The target is an acylphosphatase from Lactonifactor.

Target sequence: MKIRQRLRIMESSNQKDLKIKLFFLADQMGLSGWIQHEAEGIVAAEIQGEEECLNLYLEQSMALYHISKERLICGPAKKGEAAREGLKIG

Starting nanobody (VHH), numbered sequentially along the chain: QVQLVESGGGLVQPGGSLRLSCAASGFTISNYPMGWFRQDPGKEREFVAALGRRGDIAAYADSVKGRFTISRDNAKNTLYLQMNNPKPEDTAVYYCARSNLGYISEDPNNYDYWGQGTQVTVSS

Here is the predicted structure of the unmutated complex.
Amino acid sequence: MKIRQRLRIMESSNQKDLKIKLFFLADQMGLSGWIQHEAEGIVAAEIQGEEECLNLYLEQSMALYHISKERLICGPAKKGEAAREGLKIG
Amino acid sequence: QVQLVESGGGLVQPGGSLRLSCAASGFTISNYPMGWFRQDPGKEREFVAALGRRGDIAAYADSVKGRFTISRDNAKNTLYLQMNNPKPEDTAVYYCARSNLGYISEDPNNYDYWGQGTQVTVSS
């Protein structure tokens, strides 16, 4: 089932380029959506794709980039895809 | 046995303040992300605020940001919601909830224990 998942991640001082790392992993996994800096120290994203793939993306992002669960805020997941294609980085 | 008991609800005037409490038993509150949700009759539960298990990260719904503050007292095993400058739109039953995730979620379906709720009414 295709879903859209909102995420916000509070960057630590040792996580430079987190936005770019999250972008490359999502691209490698064939996910679409957007990733951007929302404010200083906050990366926001809305990633869409198959639910199982998104769950794996979140797990792998935390493991590969050492993102503590405490710094993750998971917004609501919505069913269906937005009309946009591809993955944008802002 | 896990229990969450909300208190402190009641009638409040617009521009006033009210502090809700959620006494937890059967678990240590600082081991879990905790949240406040609210519900009007006939509507779905709406996210209000959540506090991460370390207590250093909080999330707020846009409608309450800057007015409400989530906090906790680990020694009393109690979660709080300080409601400043309440508006009539904040009238609802407020629920305290515990997440089984390691991170904050705004989705009520990611919370496994709920209190019975406390009514907050903001006079119009």

All structures here are computed models of the binder with its target, so every binding outcome is a prediction rather than a measurement.

## Variant 1: D107T

With D107T in CDR3, predicted binding is essentially unchanged. The binder's D107 has no consistent contact with the target, and threonine only grazes target G75, P76 and A77. Elsewhere, binder D56 gains a salt bridge to target R71, with no evident benefit. Position 107 seems peripheral enough that removing its charge matters little. The starting design remains the baseline.

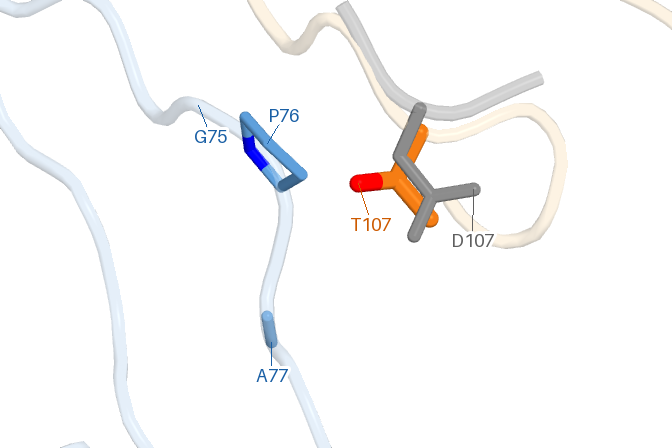
D107T beside target G75, P76 and A77, with the old side chain in gray, the new one in orange and target residues in blue. Here and below, any dashes link polar atoms that lie close in one sampled model; a bond that most other predictions lack is treated as absent in the text.

## Variant 2: R54Y/S105V/E106L

R54Y/S105V/E106L sharply reduces predicted binding. In the baseline, R54 of CDR2 packs against target E70 and forms a salt bridge with it. In CDR3, S105 lightly touches target C74, while E106 makes a backbone hydrogen bond to C74 and rests against G75.

The variant has no reliable modeled pose, so its new contacts cannot be read. Tyrosine cannot reproduce the salt bridge, and valine and leucine turn a polar stretch hydrophobic. Any of these changes could contribute, and none is kept.

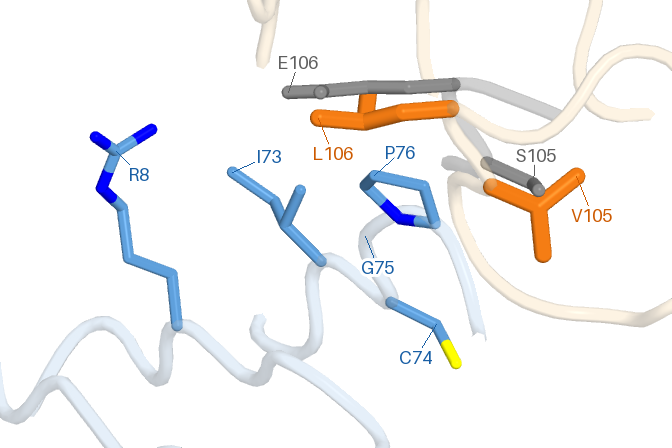
E106L and S105V with target R8, I73, C74, G75 and P76.

## Variant 3: I57G/S105D/E106R

The I57G/S105D/E106R variant underperforms badly in silico. I57, in CDR2, normally lies against target M10, R71 and I73, and glycine leaves no side chain to cover that patch. The other edits put a negative charge next to target C74 and reverse the charge at binder position 106, near target R8.

Lost packing and charge repulsion are both plausible causes, but the variant cannot be placed with confidence and the edits cannot be separated. The baseline stays as it is.

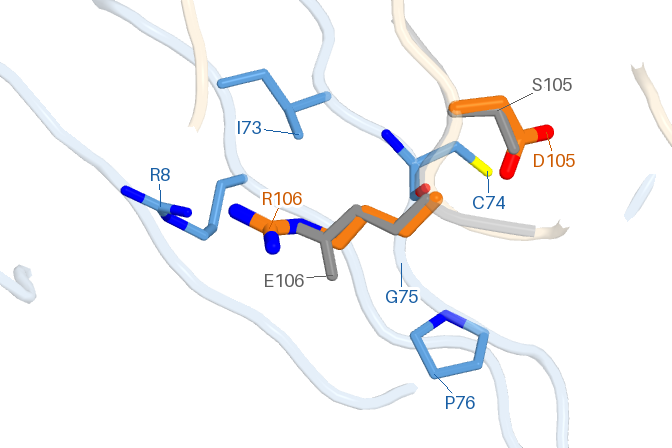
E106R and S105D, overlaid on the baseline pose, with target R8, I73, C74, G75 and P76.

## Variant 4: E106V

Predicted affinity decreases with E106V alone. The baseline's hydrogen bond from E106 to target C74 uses backbone atoms, which valine also has, yet the model no longer settles on a dependable pose. The side chain therefore appears to matter. Glutamate's length and charge may suit the surroundings of target G75 and R8 better than a short, branched hydrophobic group does. E106 is retained.

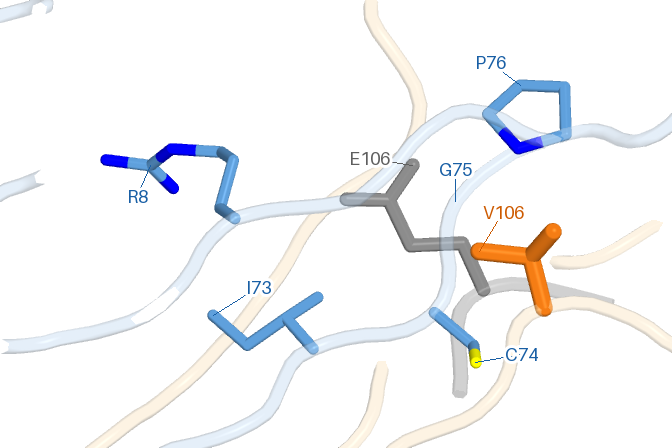
E106V with target R8, I73, C74, G75 and P76.

## Variant 5: G55I/I57L/D107T

G55I/I57L/D107T greatly improves predicted binding. Where G55 in CDR2 had no lasting contact, isoleucine now packs against E70 and R71 in the target's helix. Both are charged, but their side chains have nonpolar stems that a hydrophobic group can cover. L57 keeps the contacts that I57 made with target M10, R71 and I73, and T107 only brushes G75 and P76.

Binder R54 loses its packing and salt bridge with target E70, so that pairing is dispensable in this setting. Because D107T made no difference alone, the CDR2 edits are the likelier source of the gain, although their shares are unknown. This variant becomes the baseline, with all three edits carried forward.

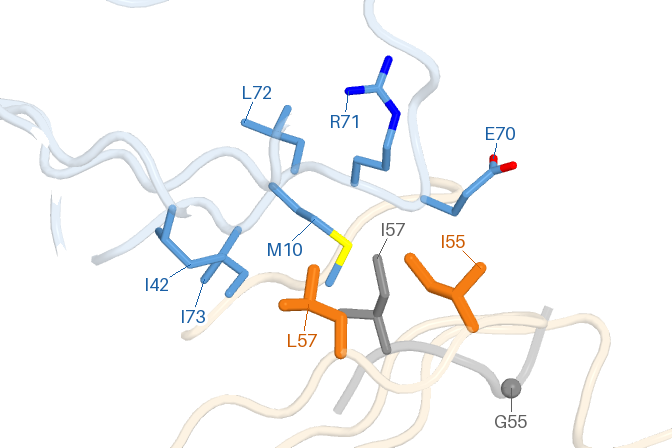
I57L and G55I with target M10, I42, E70, R71, L72 and I73.

## Variant 6: I55T/L57I/T107D

Predicted binding is reduced by I55T/L57I/T107D, which restores the starting residues at 57 and 107 and puts threonine at 55. The smaller, more polar T55 still packs on target E70 but loses R71. I57 holds on to target M10 while losing R71 and I73, and D107 only skims P76.

Thinner coverage of R71 and I73 is a reasonable explanation. Isoleucine at 57 did reach both in the starting design, so its fit seems to depend on its neighbors. The baseline keeps I55, L57 and T107.

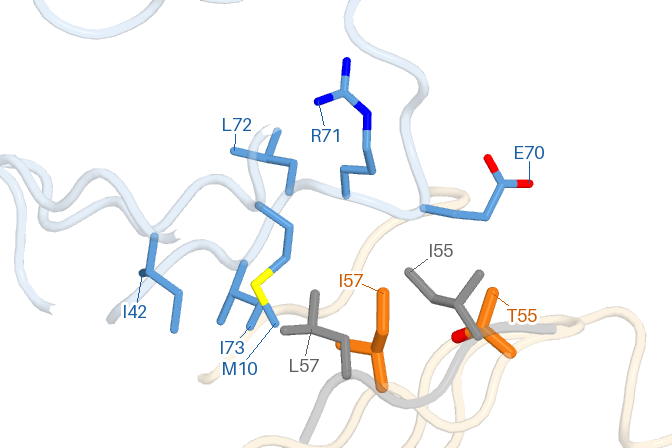
L57I and I55T with target M10, I42, E70, R71, L72 and I73.

## Variant 7: R53Y/Y103W

With R53Y/Y103W, predicted affinity falls steeply. R53 in CDR2 forms a salt bridge with target E70, whereas tyrosine is uncharged and scarcely reaches it. In CDR3, W103 packs against the same target residues as Y103, namely K69, L72 and C74. Binder R54 returns to pack on E70, but without a salt bridge.

The clearest loss is the charge pair at position 53. A cost from the bulkier tryptophan cannot be excluded, since the same partners need not mean an equally good fit. Neither edit is adopted.

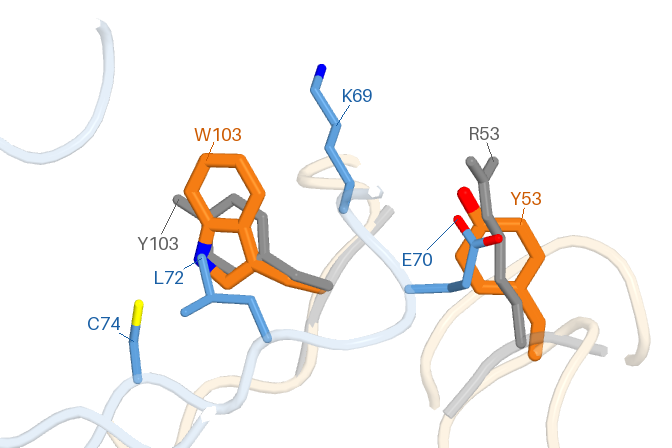
Y103W and R53Y with target K69, E70, L72 and C74.

## Variant 8: L57V/Y103E/I104F

L57V/Y103E/I104F falls far short of the baseline in silico. Valine shortens the side chain covering target M10, R71 and I73, and glutamate replaces the ring lying against K69, L72 and C74. I104, in CDR3, packs on target I73 and forms backbone hydrogen bonds with L72 and C74, much as one strand pairs with another. A bulky phenylalanine could disturb that alignment.

With no trustworthy pose and several central residues altered together, these explanations remain conjectures. The baseline stands.

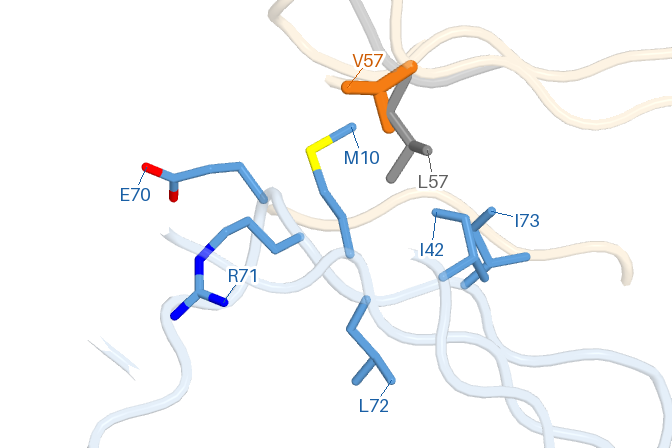
L57V, overlaid on the baseline pose, with target M10, I42, E70, R71, L72 and I73.

## Variant 9: E106D

The single edit E106D causes a large drop in predicted affinity. In the current baseline, E106 forms a salt bridge with target R8, in addition to its backbone bond to C74 and its packing on G75. Aspartate preserves the charge but is one methylene shorter, and the variant yields no confident pose.

Charge alone is thus insufficient. Taken with E106V, this suggests that the position needs both the reach and the acidic tip of glutamate, which stays in the baseline.

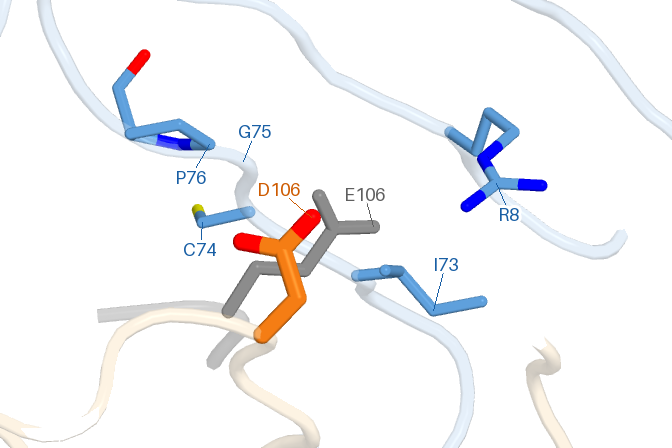
E106D with target R8, I73, C74, G75 and P76.

## Variant 10: R53K/Y103R

For R53K/Y103R, predicted binding is strongly reduced. Lysine keeps the positive charge facing target E70, but lacks arginine's broad guanidinium group and its hydrogen-bonding geometry. Arginine at 103 removes the aromatic ring from target L72 and C74 and introduces a positive charge near K69.

The model cannot position this variant reliably, so it does not show whether lysine would be tolerated by itself. Both R53 and Y103 remain.

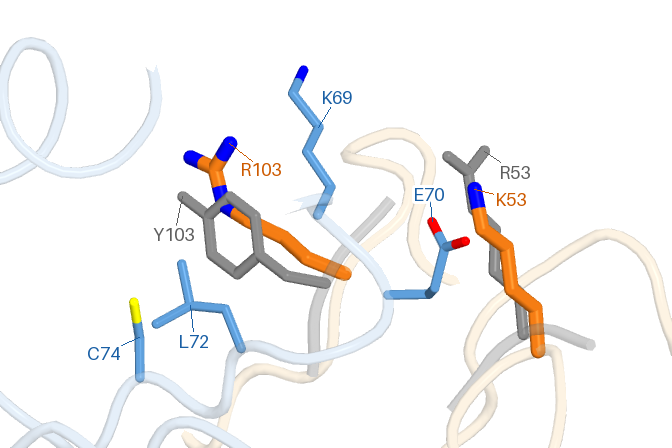
Y103R and R53K, overlaid on the baseline pose, with target K69, E70, L72 and C74.

## Variant 11: Y103G/I104F/S105M

Y103G/I104F/S105M underperforms by a wide margin in silico. These consecutive CDR3 residues run along target L72, I73 and C74. Glycine removes the tyrosine's packing and makes the backbone more flexible, while phenylalanine and methionine add bulk at and beside the hydrogen-bonded position 104.

No convincing pose emerges. The combination may disrupt the strand pairing, though no individual edit can be blamed, and the baseline is unaltered.

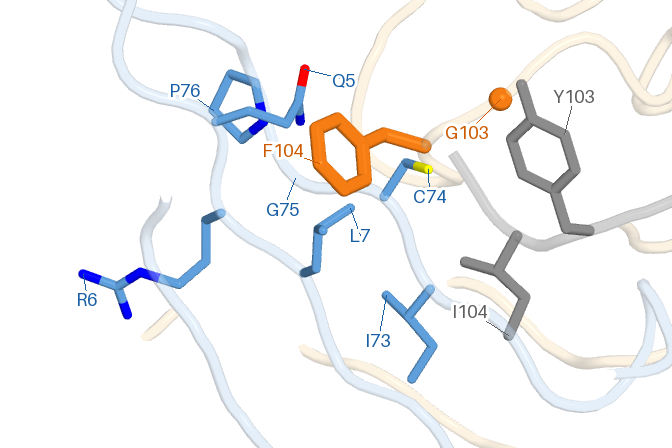
I104F and Y103G, overlaid on the baseline pose, with target Q5, R6, L7, I73, C74, G75 and P76.

## Variant 12: P108A/N110D

Predicted affinity increases with P108A/N110D. Neither CDR3 position makes a steady contact with the target, before or after the edits. The contact that appears is nearby, where binder E106 now also packs on target I73.

Removing proline's backbone constraint or adding an acidic group might let the loop settle differently, but direct contacts do not explain the gain or assign it to either edit. Both are carried into the new baseline.

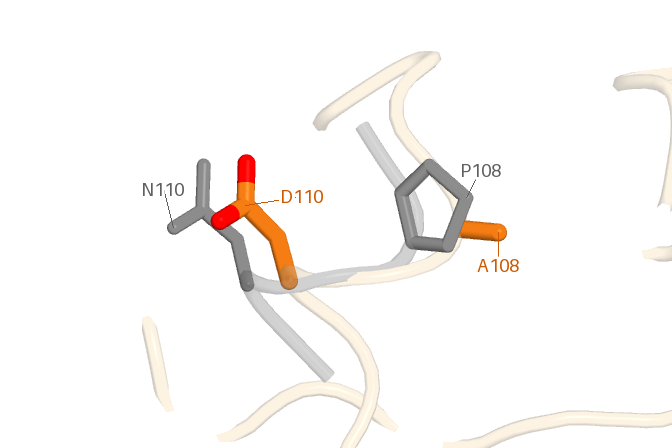
P108A and N110D, with no target residue close enough to be drawn.

## Variant 13: S105F

S105F on its own lowers predicted affinity drastically. Serine makes only a glancing contact with target C74, but it sits between I104 and E106, whose backbones both bond to that residue. With phenylalanine, the pose becomes uncertain.

A large ring may crowd the pairing or change the shape of the loop. The valine, aspartate and methionine tried here also belonged to variants with reduced predicted binding, although other edits accompanied them. Serine stays, and its light contact is a poor guide to how freely it can be replaced.

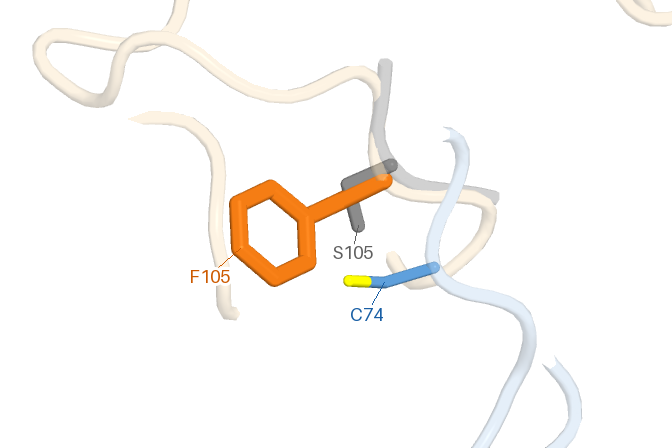
S105F beside target C74.

## Variant 14: R53S/G102A/E106L

R53S/G102A/E106L leaves predicted binding greatly reduced. The modeled binder also adopts a different pose. S53 has no stable contact, whereas R53 packed and paired with target E70. CDR3 position 102 moves from the fringe of target K69 and E70 to a faint contact with L64. L106 packs on target E52 and L56, giving up glutamate's interactions with R8, I73, C74 and G75.

Removing the salt bridges to both E70 and R8 plausibly releases the binder from its site. The new contacts belong to a displaced pose and say little about alanine at 102 in the original one. None of the edits is kept.

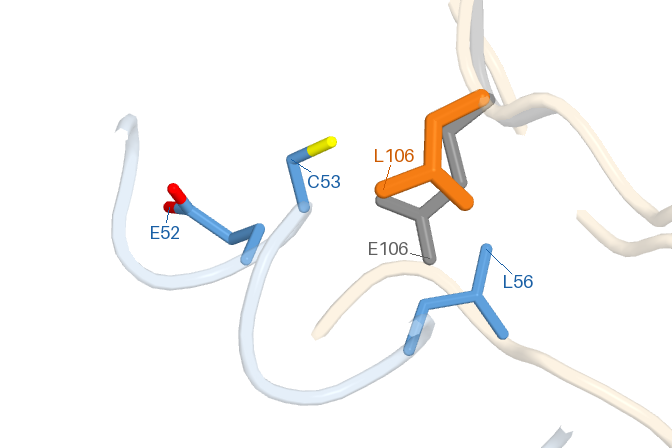
E106L with target E52, C53 and L56, with the baseline binder overlaid on the variant's pose.

## Variant 15: L57S/A58G/E106D

A large decrease in predicted affinity follows L57S/A58G/E106D. Serine takes away the hydrophobic cover over target M10, R71 and I73. Glycine removes the methyl group of A58, a CDR2 residue only just touching I73, and aspartate shortens the side chain that reaches R8.

There is no well-defined pose to inspect. E106D was already very costly alone in an earlier baseline, so this result reveals little about the CDR2 edits. The baseline is retained.

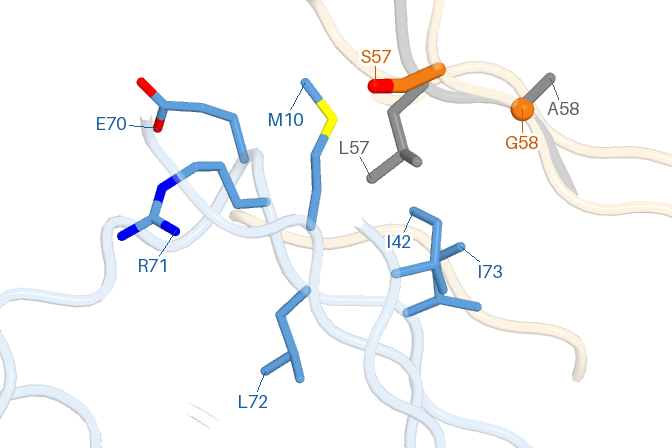
L57S and A58G, overlaid on the baseline pose, with target M10, I42, E70, R71, L72 and I73.

## Variant 16: G102R

The G102R variant outperforms the baseline in silico. Glycine at this CDR3 position only grazes target K69 and E70. Arginine packs against both and forms a salt bridge with E70, which also stays paired with binder R53.

As the only edit, G102R accounts for the improvement. Its long side chain probably helps by filling unused space while bringing a complementary charge to E70. It is carried forward.

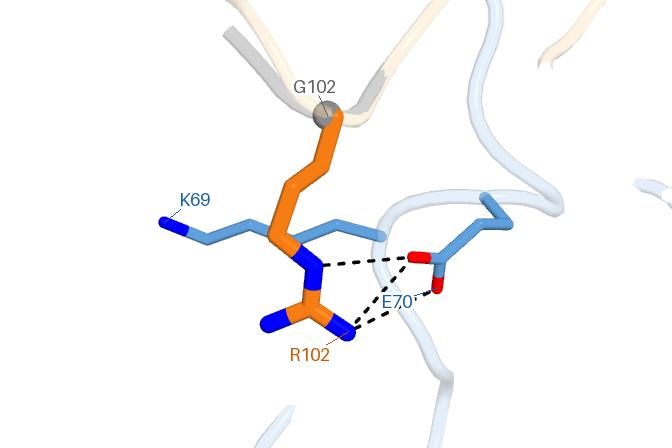
G102R with target K69 and E70.

## The resulting design and what the target favors

Variant 16 is the best design overall, carrying G55I/I57L/G102R/D107T/P108A/N110D relative to the start. Its predicted binding is much improved over the starting nanobody, and its interface is modeled with confidence.

Final sequence: QVQLVESGGGLVQPGGSLRLSCAASGFTISNYPMGWFRQDPGKEREFVAALGRRIDLAAYADSVKGRFTISRDNAKNTLYLQMNNPKPEDTAVYYCARSNLRYISETANDYDYWGQGTQVTVSS

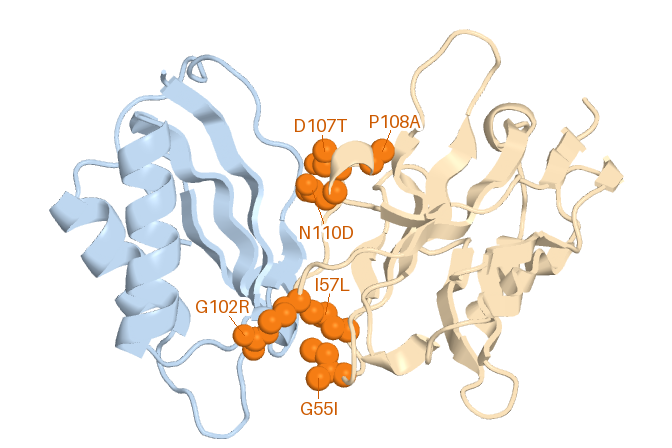
The final complex, with the target in pale blue, the binder in pale orange and side chains that differ from the start as orange spheres.

The predictions favor a binder that pairs its backbone with target L72 and C74 and has complementary charges on either side. Binder I104 and E106 supply the backbone hydrogen bonds. Arginines at 53 and 102 engage target E70, and glutamate at 106 reaches target R8.

Around these polar interactions, the models favor nonpolar packing. Binder I55 covers target E70 and R71, L57 spans M10, R71 and I73, and A59 and I104 also meet I73. The ring of Y103 lies against L72 and C74. Positions 53, 57, 103 and 104 were changed only in combinations, so their exact preferences are less certain.

Away from the center, position 107 accepts aspartate or threonine, and A108 with D110 is favored despite making no steady contact. The predictions argue most directly against shortening or neutralizing E106 and against placing a bulky ring at 105. They also discourage combinations that remove R53, replace Y103 or I104, or shrink the hydrophobic side chains at 55 and 57.